# Nanobody swaps at the surface of a Rathayibacter single-stranded DNA-binding protein

The target was a single-stranded DNA-binding protein from Rathayibacter, or possibly one domain of it. The site spanned several strands and their flanking loops, mixing hydrophobic and aromatic side chains with polar and charged ones. The binder was a 115-residue nanobody.

Target sequence: MLLTMMTGWVVGAPEPLDPRTDAGRVVFSCLIEQPDGADAVVYAICGGHAAITTLATVRVGDLVSVSGTARLLSAPGSGDRAWVTVEIEAAETTVLVSRPVAVA

Starting binder: QVQLVESGGGLVQAGGSLRLSCAASGFIRYIRQMAWYRQAPGKEREWVAAITDNGDYTKYADSVKGRFTISRDNAKNTVYLQMNSLKPEDTAVYYCYVRSSDAYWGQGTQVTVSA

Folding the sequences together gives this model.
């Protein structure tokens, strides 16, 4: 079990994971940039209260903190050369900074 | 059994353009990354571009930045590679790659850029 807290910029908006098989769960993605290391894209998978909060508050461009149990999908030297892919079964998500919505 | 099928390769003169497409023959659950790789004769396979499944985050190899554009069609689970300002050194077999819980590779499509 890899228990972690990560901070990143939301690059994919929250959406249902699979309403047919994973009802009530949502997923969003965020980017962790490392100037002298590999970037990571974190897929936050949220259920229960975390799913409700995430749908209500998390938007693309937000800086968020995600905590929970992490699973690394990428192996060293795999075809995942662009970024390390991480999934987090999120216990909590917190918006740290909201990006202002541009007025049309 | 799911297979990735690339299309859009061919012969083009330097400075020309091609658009590659990649589609799955079946359903892949929980895609996380889609990417293009290429392999020139006598060289190792190299990463070219990647895109996330539910956002617009993209990355490119330095050798193709500004010339190639990766994109996806959310409705069709299809990934594209728009290749502009092609150079002879872009000649290679191009492979589609999809990351979910498993990894999937296409069979490849030949791109040949003549001087």
């Amino acid at each position: 079990m890899l228990l972690t807290m990560m901070t990143g910029w939301v690059v994919g908006a929250p959406e249902p994971l699979d309403p047919r098989t994973d009802a009530g769960r949502v997923v969003f993605s965020c980017l962790i940039e490392q100037p002298d290391g590999a970037d990571a894209v974190v897929y936050a998978i949220c259920g229960g209260h975390a799913a409700i909060t995430t749908l209500a508050t998390v938007r693309v461009g937000d800086l968020v903190s995600v905590s929970g149990t992490a699973r690394l999908l990428s192996a060293p030297g795999s075809g995942d050369r662009a970024w390390v892919t991480v999934e987090i079964e999120a216990a909590e998500t917190t918006v740290l900074v909201s990006r202002p919505v541009a007025v049309a | 059994q799911v297979q990735l099928v690339e299309s859009g390769g061919g012969l083009v003169q330097a400075g020309g353009s091609l658009r590659l497409s990649c589609a799955a023959s079946g359903f892949i659950r929980y895609i996380r990354q889609m990417a293009w790789y290429r392999q020139a004769p006598g060289k190792e396979r190299e990463w070219v571009a990647a895109i996330t499944d539910n956002g617009d985050y993209t990355k490119y190899a330095d050798s193709v930045k500004g010339r190639f554009t990766i994109s996806r069609d959310n409705a069709k689970n299809t990934v594209y590679l728009q290749m502009n300002s092609l150079k002879p050194e872009d000649t290679a077999v191009y492979y589609c790659y999809v990351r979910s819980s498993d990894a999937y590779w296409g069979q490849g499509t030949q791109v040949t850029v003549s001087a």

All structures and outcomes here were computed from predicted interfaces, not measured. Numbering runs sequentially along each chain and follows no antibody scheme. Each variant was built on, and compared with, the best design so far, called the parent.

In the starting model, the binder's CDR1 lay against target L17, Y43 and E87. CDR2 gathered around target W83, while CDR3 and part of the framework met the loop carrying target D80.

## CDR1 and CDR3 along the target's strands and loops

Introduced into the binder, Y30M left the predicted affinity about the same. In CDR1, the tyrosine had packed against target L17 and hydrogen-bonded to D22. Methionine gave up that bond but touched target V27 and I45 as well as L17, and binder N54 gained hydrogen bonds. These gains may have balanced the loss. The parent was retained.

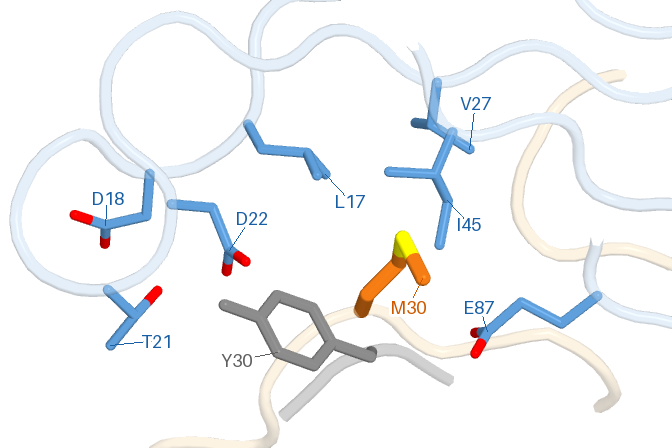
Binder swap Y30M near target L17, D22, V27 and I45, with the old side chain gray, the new one orange and target residues blue. Throughout, dashed lines are the polar contacts of just the one model drawn; only those that persist from model to model count as bonds in the text.

Our model estimated that R29E/R99E diminished binding. R29 in CDR1 and R99 in CDR3 had formed salt bridges with target D18 and D80, respectively. E29 found no stable partner, E99 hydrogen-bonded to target T85 instead, and binder D53 lost its bond to target Y43. Placing negative charges opposite aspartates was a likely cost, although the two swaps could not be separated.

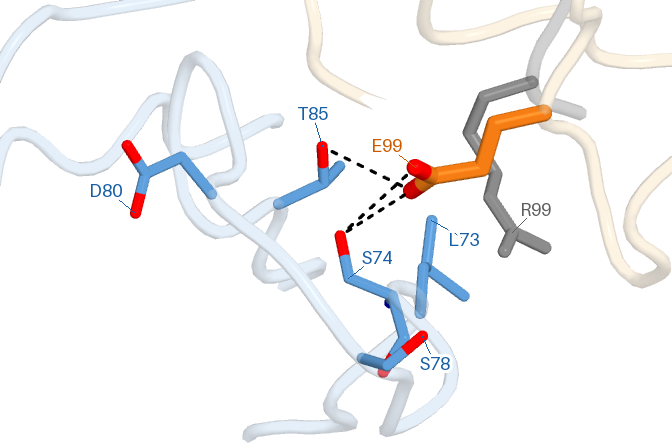
Binder swap R99E with target L73, D80 and T85.

For S101Y, the predicted call was far worse. This CDR3 serine had only grazed target R71, and with tyrosine the binder could not be placed with confidence. A large ring may not have fitted at this edge of the site, but no reliable contacts were available to show it.

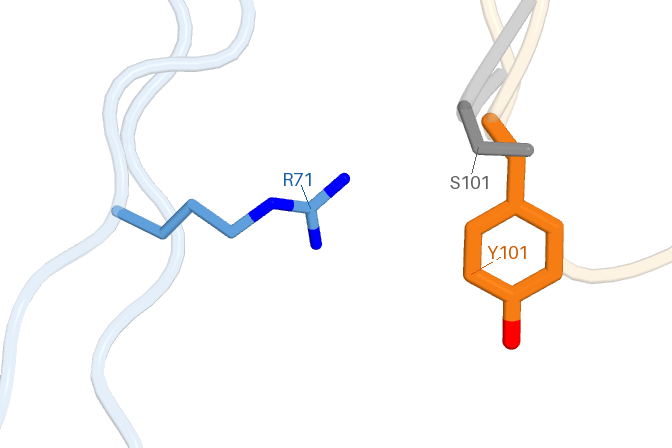
The S101Y variant laid onto the parent's pose, beside target R71.

There was reason to expect that Y30V made binding much weaker. No dependable pose emerged to replace the one in which tyrosine met target L17 and D22. Since methionine had been tolerated, the missing hydroxyl was an unlikely cause. More plausibly, the short, branched valine lacked the reach or disturbed the shape of CDR1.

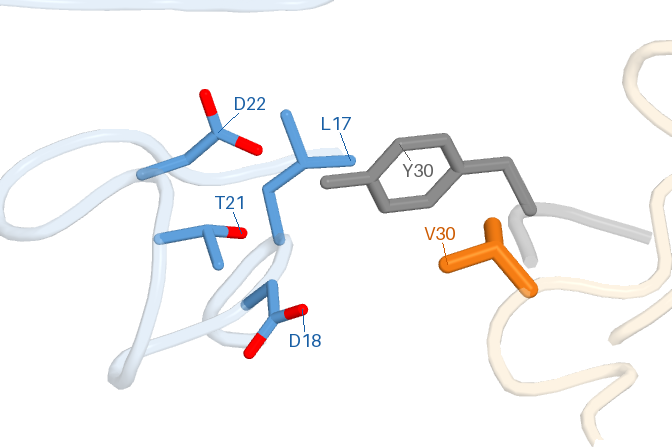
The Y30V variant laid onto the parent's pose, near target L17 and D22.

Carrying R32Y/G55S, the binder formed a stronger predicted interaction than the parent did. In CDR1, R32 had made a backbone hydrogen bond to target Y43, packed against Y43 and T85, and formed a salt bridge with E87. Tyrosine kept the backbone bond and the packing, extended that packing to target L73 and E87, and replaced the salt bridge with a hydrogen bond. Its ring seemed suited to a patch that was partly hydrophobic and partly polar. In CDR2, S55 rested on target V11, which glycine had hardly reached, and binder F27 also gained contact with target D18 and T21. Neither swap could be credited alone, and the pair became the new parent.

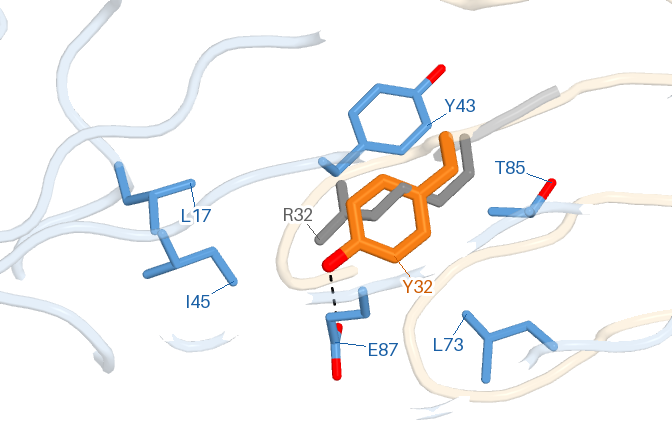
Binder swap R32Y with target Y43, L73, T85 and E87.

Once introduced, Y97F/S101Q compromised the predicted affinity. In the new parent's CDR3, Y97 hydrogen-bonded to the backbone of target S74 and packed against P76, while S101 bonded to target E87 and, through a backbone hydrogen bond, to R71. Phenylalanine, lacking the hydroxyl, touched only target A75. Glutamine kept the E87 bond and reached target L17 but lost the link to R71. Either lost hydrogen bond could have contributed.

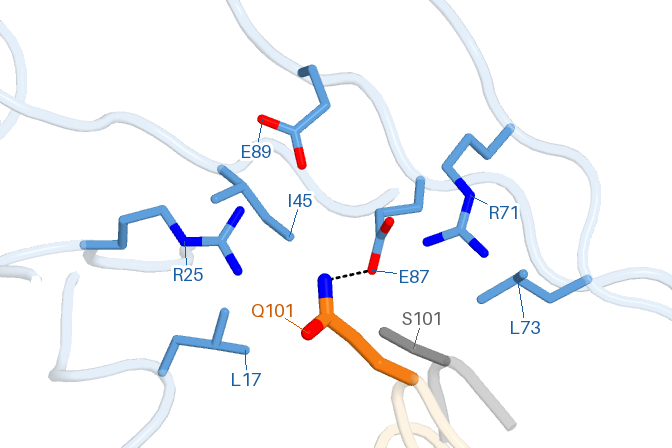
Binder swap S101Q with target L17, R71 and E87.

Our model estimated that Y32T greatly diminished binding, and it gave no trustworthy pose. The tyrosine had spanned target Y43, L73, T85 and E87. Threonine also carries a hydroxyl, but was probably too short to cover that patch or reach the glutamate.

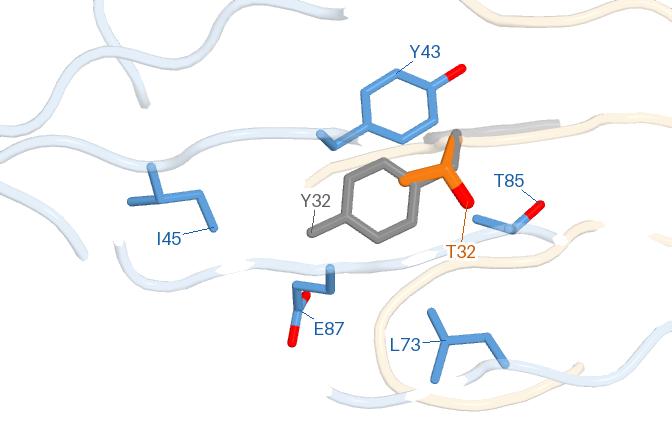
The Y32T variant laid onto the parent's pose, near target Y43, L73, T85 and E87.

## CDR2 and the neighboring loops around target W83

The predicted call on Y57F/S100R was worse. Y57 in CDR2 had packed against target L31 and W83, whereas phenylalanine kept only W83. S100 in CDR3 had scarcely met target L73, and arginine there hydrogen-bonded to the backbone of target L17. The binder as a whole shifted and CDR1 changed partners, so the decline could not be assigned to either side chain.

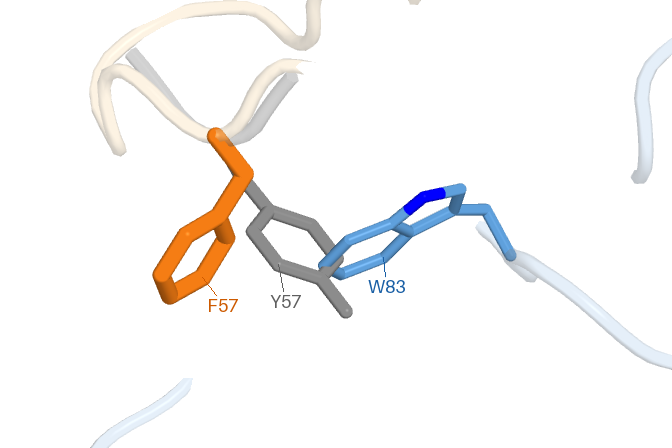
Binder swap Y57F beside target W83, with the parent laid onto the variant's pose.

Q33E gave reason to expect weaker binding. This CDR1 glutamine had packed against target W83, and glutamate hydrogen-bonded to target T85 instead. Elsewhere, binder R29 lost a salt bridge to target E89. The two side chains are nearly the same size, so the cost may have come from partly burying a negative charge, which one hydrogen bond would repay poorly.

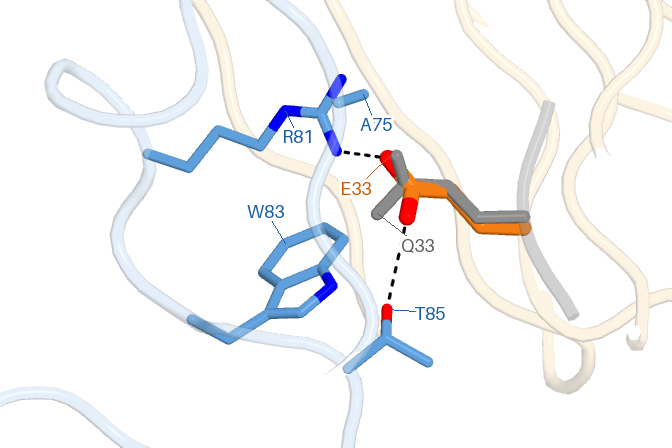
Binder swap Q33E with target W83 and T85.

With A50K, the binder's predicted interaction was far weaker than the parent's, and its position on the target was uncertain. The small CDR2 alanine had sat directly against target W83. A long, charged lysine probably had no room beside that ring.

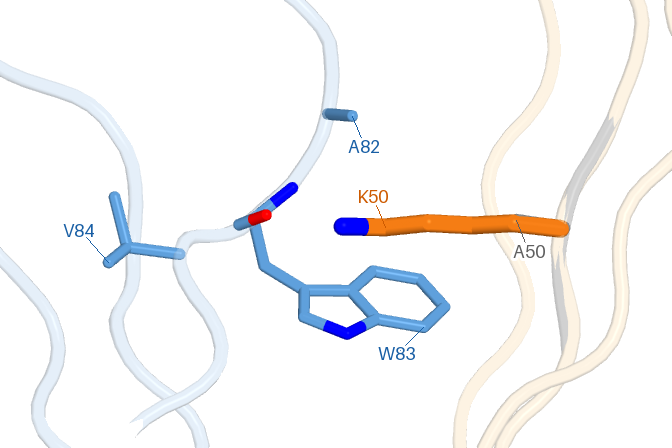
The A50K variant laid onto the parent's pose, near target A82, W83 and V84.

Introduced alone, Y32N severely compromised the predicted affinity, again with no reliable pose. Asparagine can form hydrogen bonds but, like threonine, offers little of the surface that tyrosine had laid against target Y43 and L73. Polarity without length appeared insufficient here.

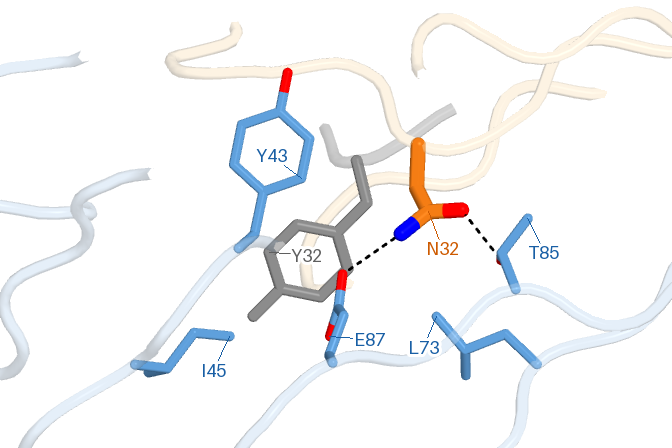
Binder swap Y32N with target Y43, L73, T85 and E87.

Our model estimated that Y30N/Q33E sharply diminished binding, and it could not settle on a pose. In this parent, Y30 hydrogen-bonded to target E15 and packed against E15, L17 and V27, while Q33 lay against target W83. Q33E alone had done less harm, which suggested that asparagine added to the damage. Like valine, it may have been too short for position 30.

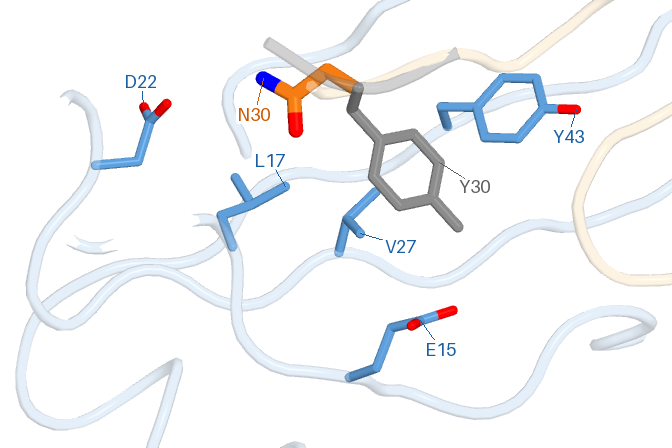
Binder swap Y30N near target E15, L17 and V27, with the variant laid onto the parent's pose.

For Y57H/K59R, both in CDR2, the prediction was worse. Histidine held neither of the tyrosine's contacts with target L31 and W83. K59 had formed a salt bridge with target D39 and packed against A82 and W83, and arginine retained only the W83 contact. Conserving the charge thus did not conserve the salt bridge, though either swap could have caused the decline.

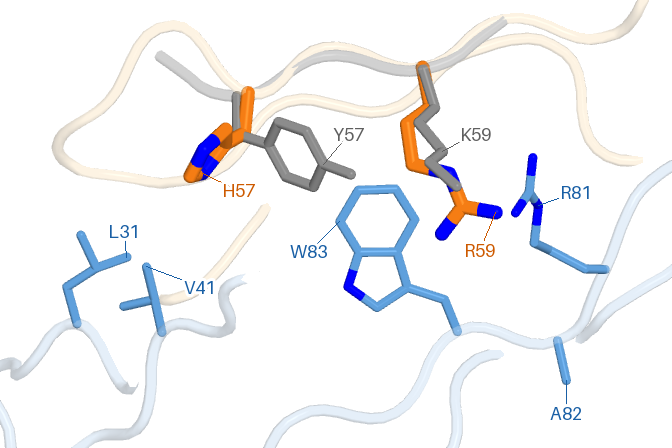
Binder swaps K59R and Y57H near target L31, A82 and W83, with the parent laid onto the variant's pose.

There was reason to expect that I51M/T52L made binding neither stronger nor weaker. CDR2 position 51 only brushed target W83 with either side chain. At position 52, threonine had packed against W83, and leucine reached target V41 as well. Binder Q33 gained hydrogen bonds to target Y43, W83 and T85, but binder Y32 slipped away from T85 and the salt bridge from binder R29 to target E89 was lost. The parent stayed unchanged.

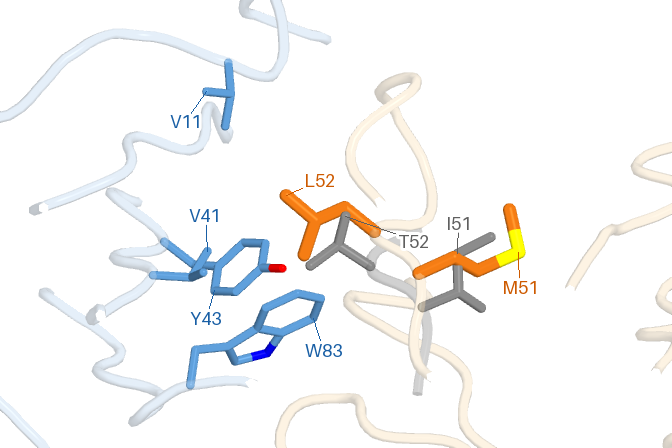
Binder swaps T52L and I51M with target V41, Y43 and W83.

## The binder's loops across target Y43, W83 and T85

Carrying Y32V/S101Y, the binder was predicted to interact far more weakly than the parent, with no credible pose. The swaps replaced the tyrosine covering target Y43 and L73 and the serine bonded to target R71 and E87. Both S101Y and short side chains at position 32 had already fared very poorly, so either might have been enough.

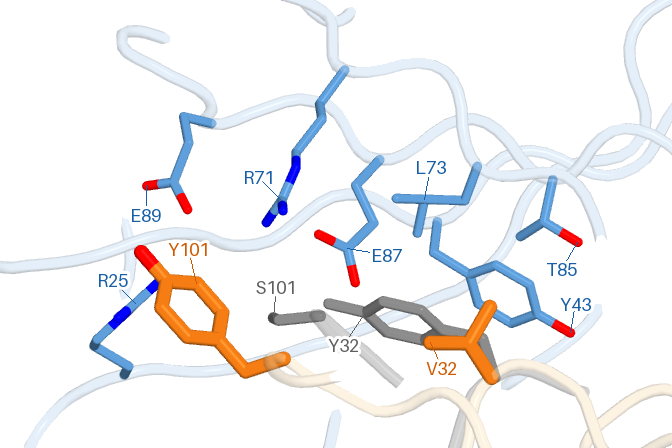
Binder swaps Y32V and S101Y with target Y43, R71, L73 and E87.

Placed in the binder, Y57N lowered the predicted affinity. Asparagine made no lasting contact where tyrosine had packed against target L31 and W83, and binder R29 lost salt bridges to target D22 and E89. This single swap showed that position 57 mattered in the model. The phenylalanine and histidine variants had also lost L31, suggesting that the full tyrosine side chain best bridged the two target residues.

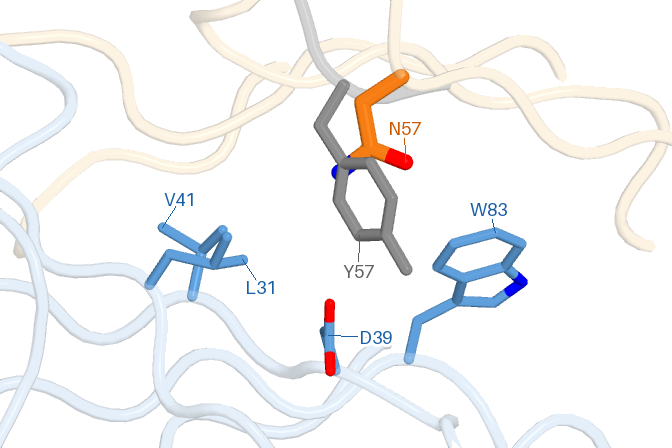
Binder swap Y57N with target L31, V41 and W83.

Our model estimated that Y32M/S55G reduced binding. Methionine preserved the backbone bond to target Y43 and the packing against Y43, L73, T85 and E87, but not the hydrogen bond to E87. Restoring glycine at position 55 removed its contact with target V11, and the two losses could not be weighed separately. Unlike the shorter replacements at position 32, methionine still gave a defined pose, consistent with a need for length.

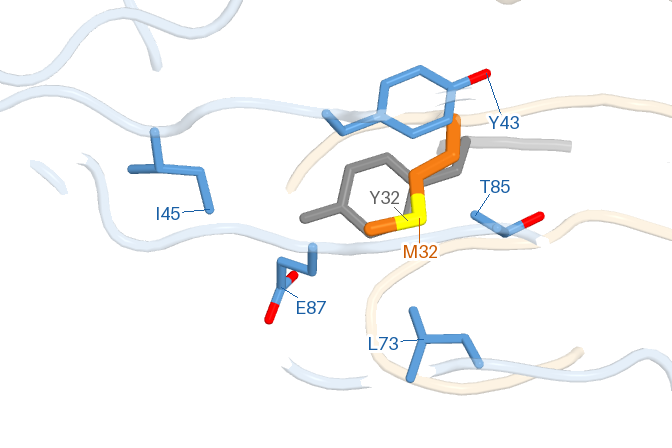
Binder swap Y32M with target Y43, L73, T85 and E87.

For T52L alone, the predicted call was better. Threonine had touched only target W83, whereas leucine packed against both V41 and W83, plausibly filling the hydrophobic space between them. Binder Q33 gained a hydrogen bond to target T85, and binder Y30 traded its bond to target E15 for a backbone-to-backbone bond with L17. Leucine had made the same contacts in I51M/T52L, so I51M apparently cancelled the benefit, for reasons the contacts did not reveal. T52L was carried into the new parent.

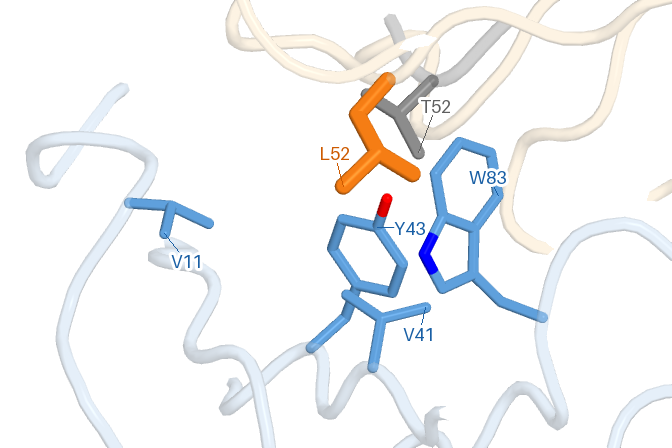
Binder swap T52L with target V11, V41, Y43 and W83.

Q33E/D53A was expected to make binding weaker. Glutamate kept the glutamine's hydrogen bond to target T85 and added bonding and packing with W83. In CDR2, alanine lost the hydrogen bonds that D53 had made to target S29 and Y43. That loss was a plausible cost, but Q33E had been unfavorable by itself, so D53A could not be singled out. The parent was retained.

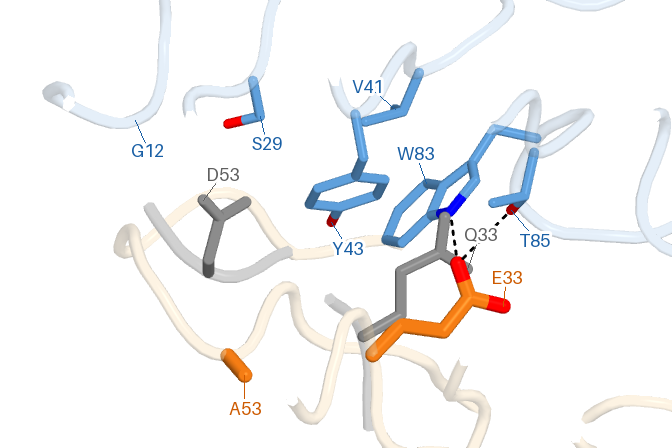
Binder swaps Q33E and D53A with target S29, Y43, W83 and T85.

## The resulting complex

The best design carried R32Y/T52L/G55S. Its predicted binding was far better than that of the starting nanobody, and its interface was modelled with moderate confidence.

Final binder: QVQLVESGGGLVQAGGSLRLSCAASGFIRYIYQMAWYRQAPGKEREWVAAILDNSDYTKYADSVKGRFTISRDNAKNTVYLQMNSLKPEDTAVYYCYVRSSDAYWGQGTQVTVSA

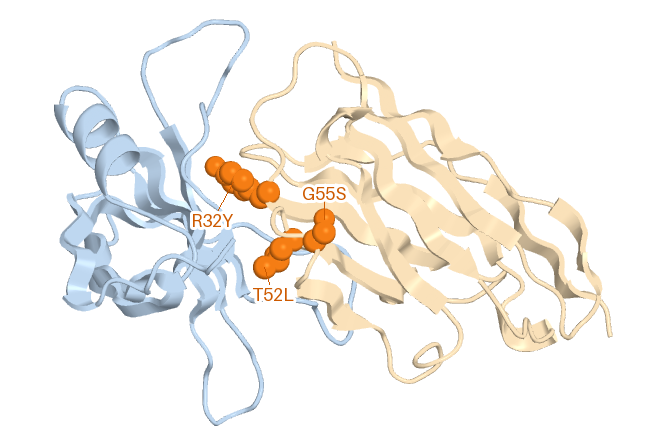
The whole final complex, with the target pale blue, the binder pale orange and the side chains that differ from the start as orange spheres.

## What the target wants from a binder

In CDR1, the predictions favored long side chains at binder positions 30 and 32. Tyrosine at 32, gained together with serine at 55, covered target Y43 and L73 while hydrogen-bonding to E87. Position 30 accepted tyrosine or methionine against target L17 and V27. At position 33, neutral glutamine was preferred to glutamate.

In CDR2, the predictions favored close hydrophobic packing around target W83: a small alanine at binder position 50, leucine at 52 reaching target V41, and tyrosine at 57 reaching target L31.

Polar contacts surrounded this core. Binder R29 paired with target D18, D53 with S29 and Y43, K59 with D39, and S101 with R71 and E87, while binder Y97 and R99 lay along the loop from target L73 to P76. The predictions favored keeping these, although most were changed only in pairs.

The predictions argued most strongly against short side chains at binder positions 30 and 32, lysine at 50 and tyrosine at 101. They also disfavored glutamate at 33, reversing the charges at 29 and 99 together, and adding methionine at 51 alongside leucine at 52.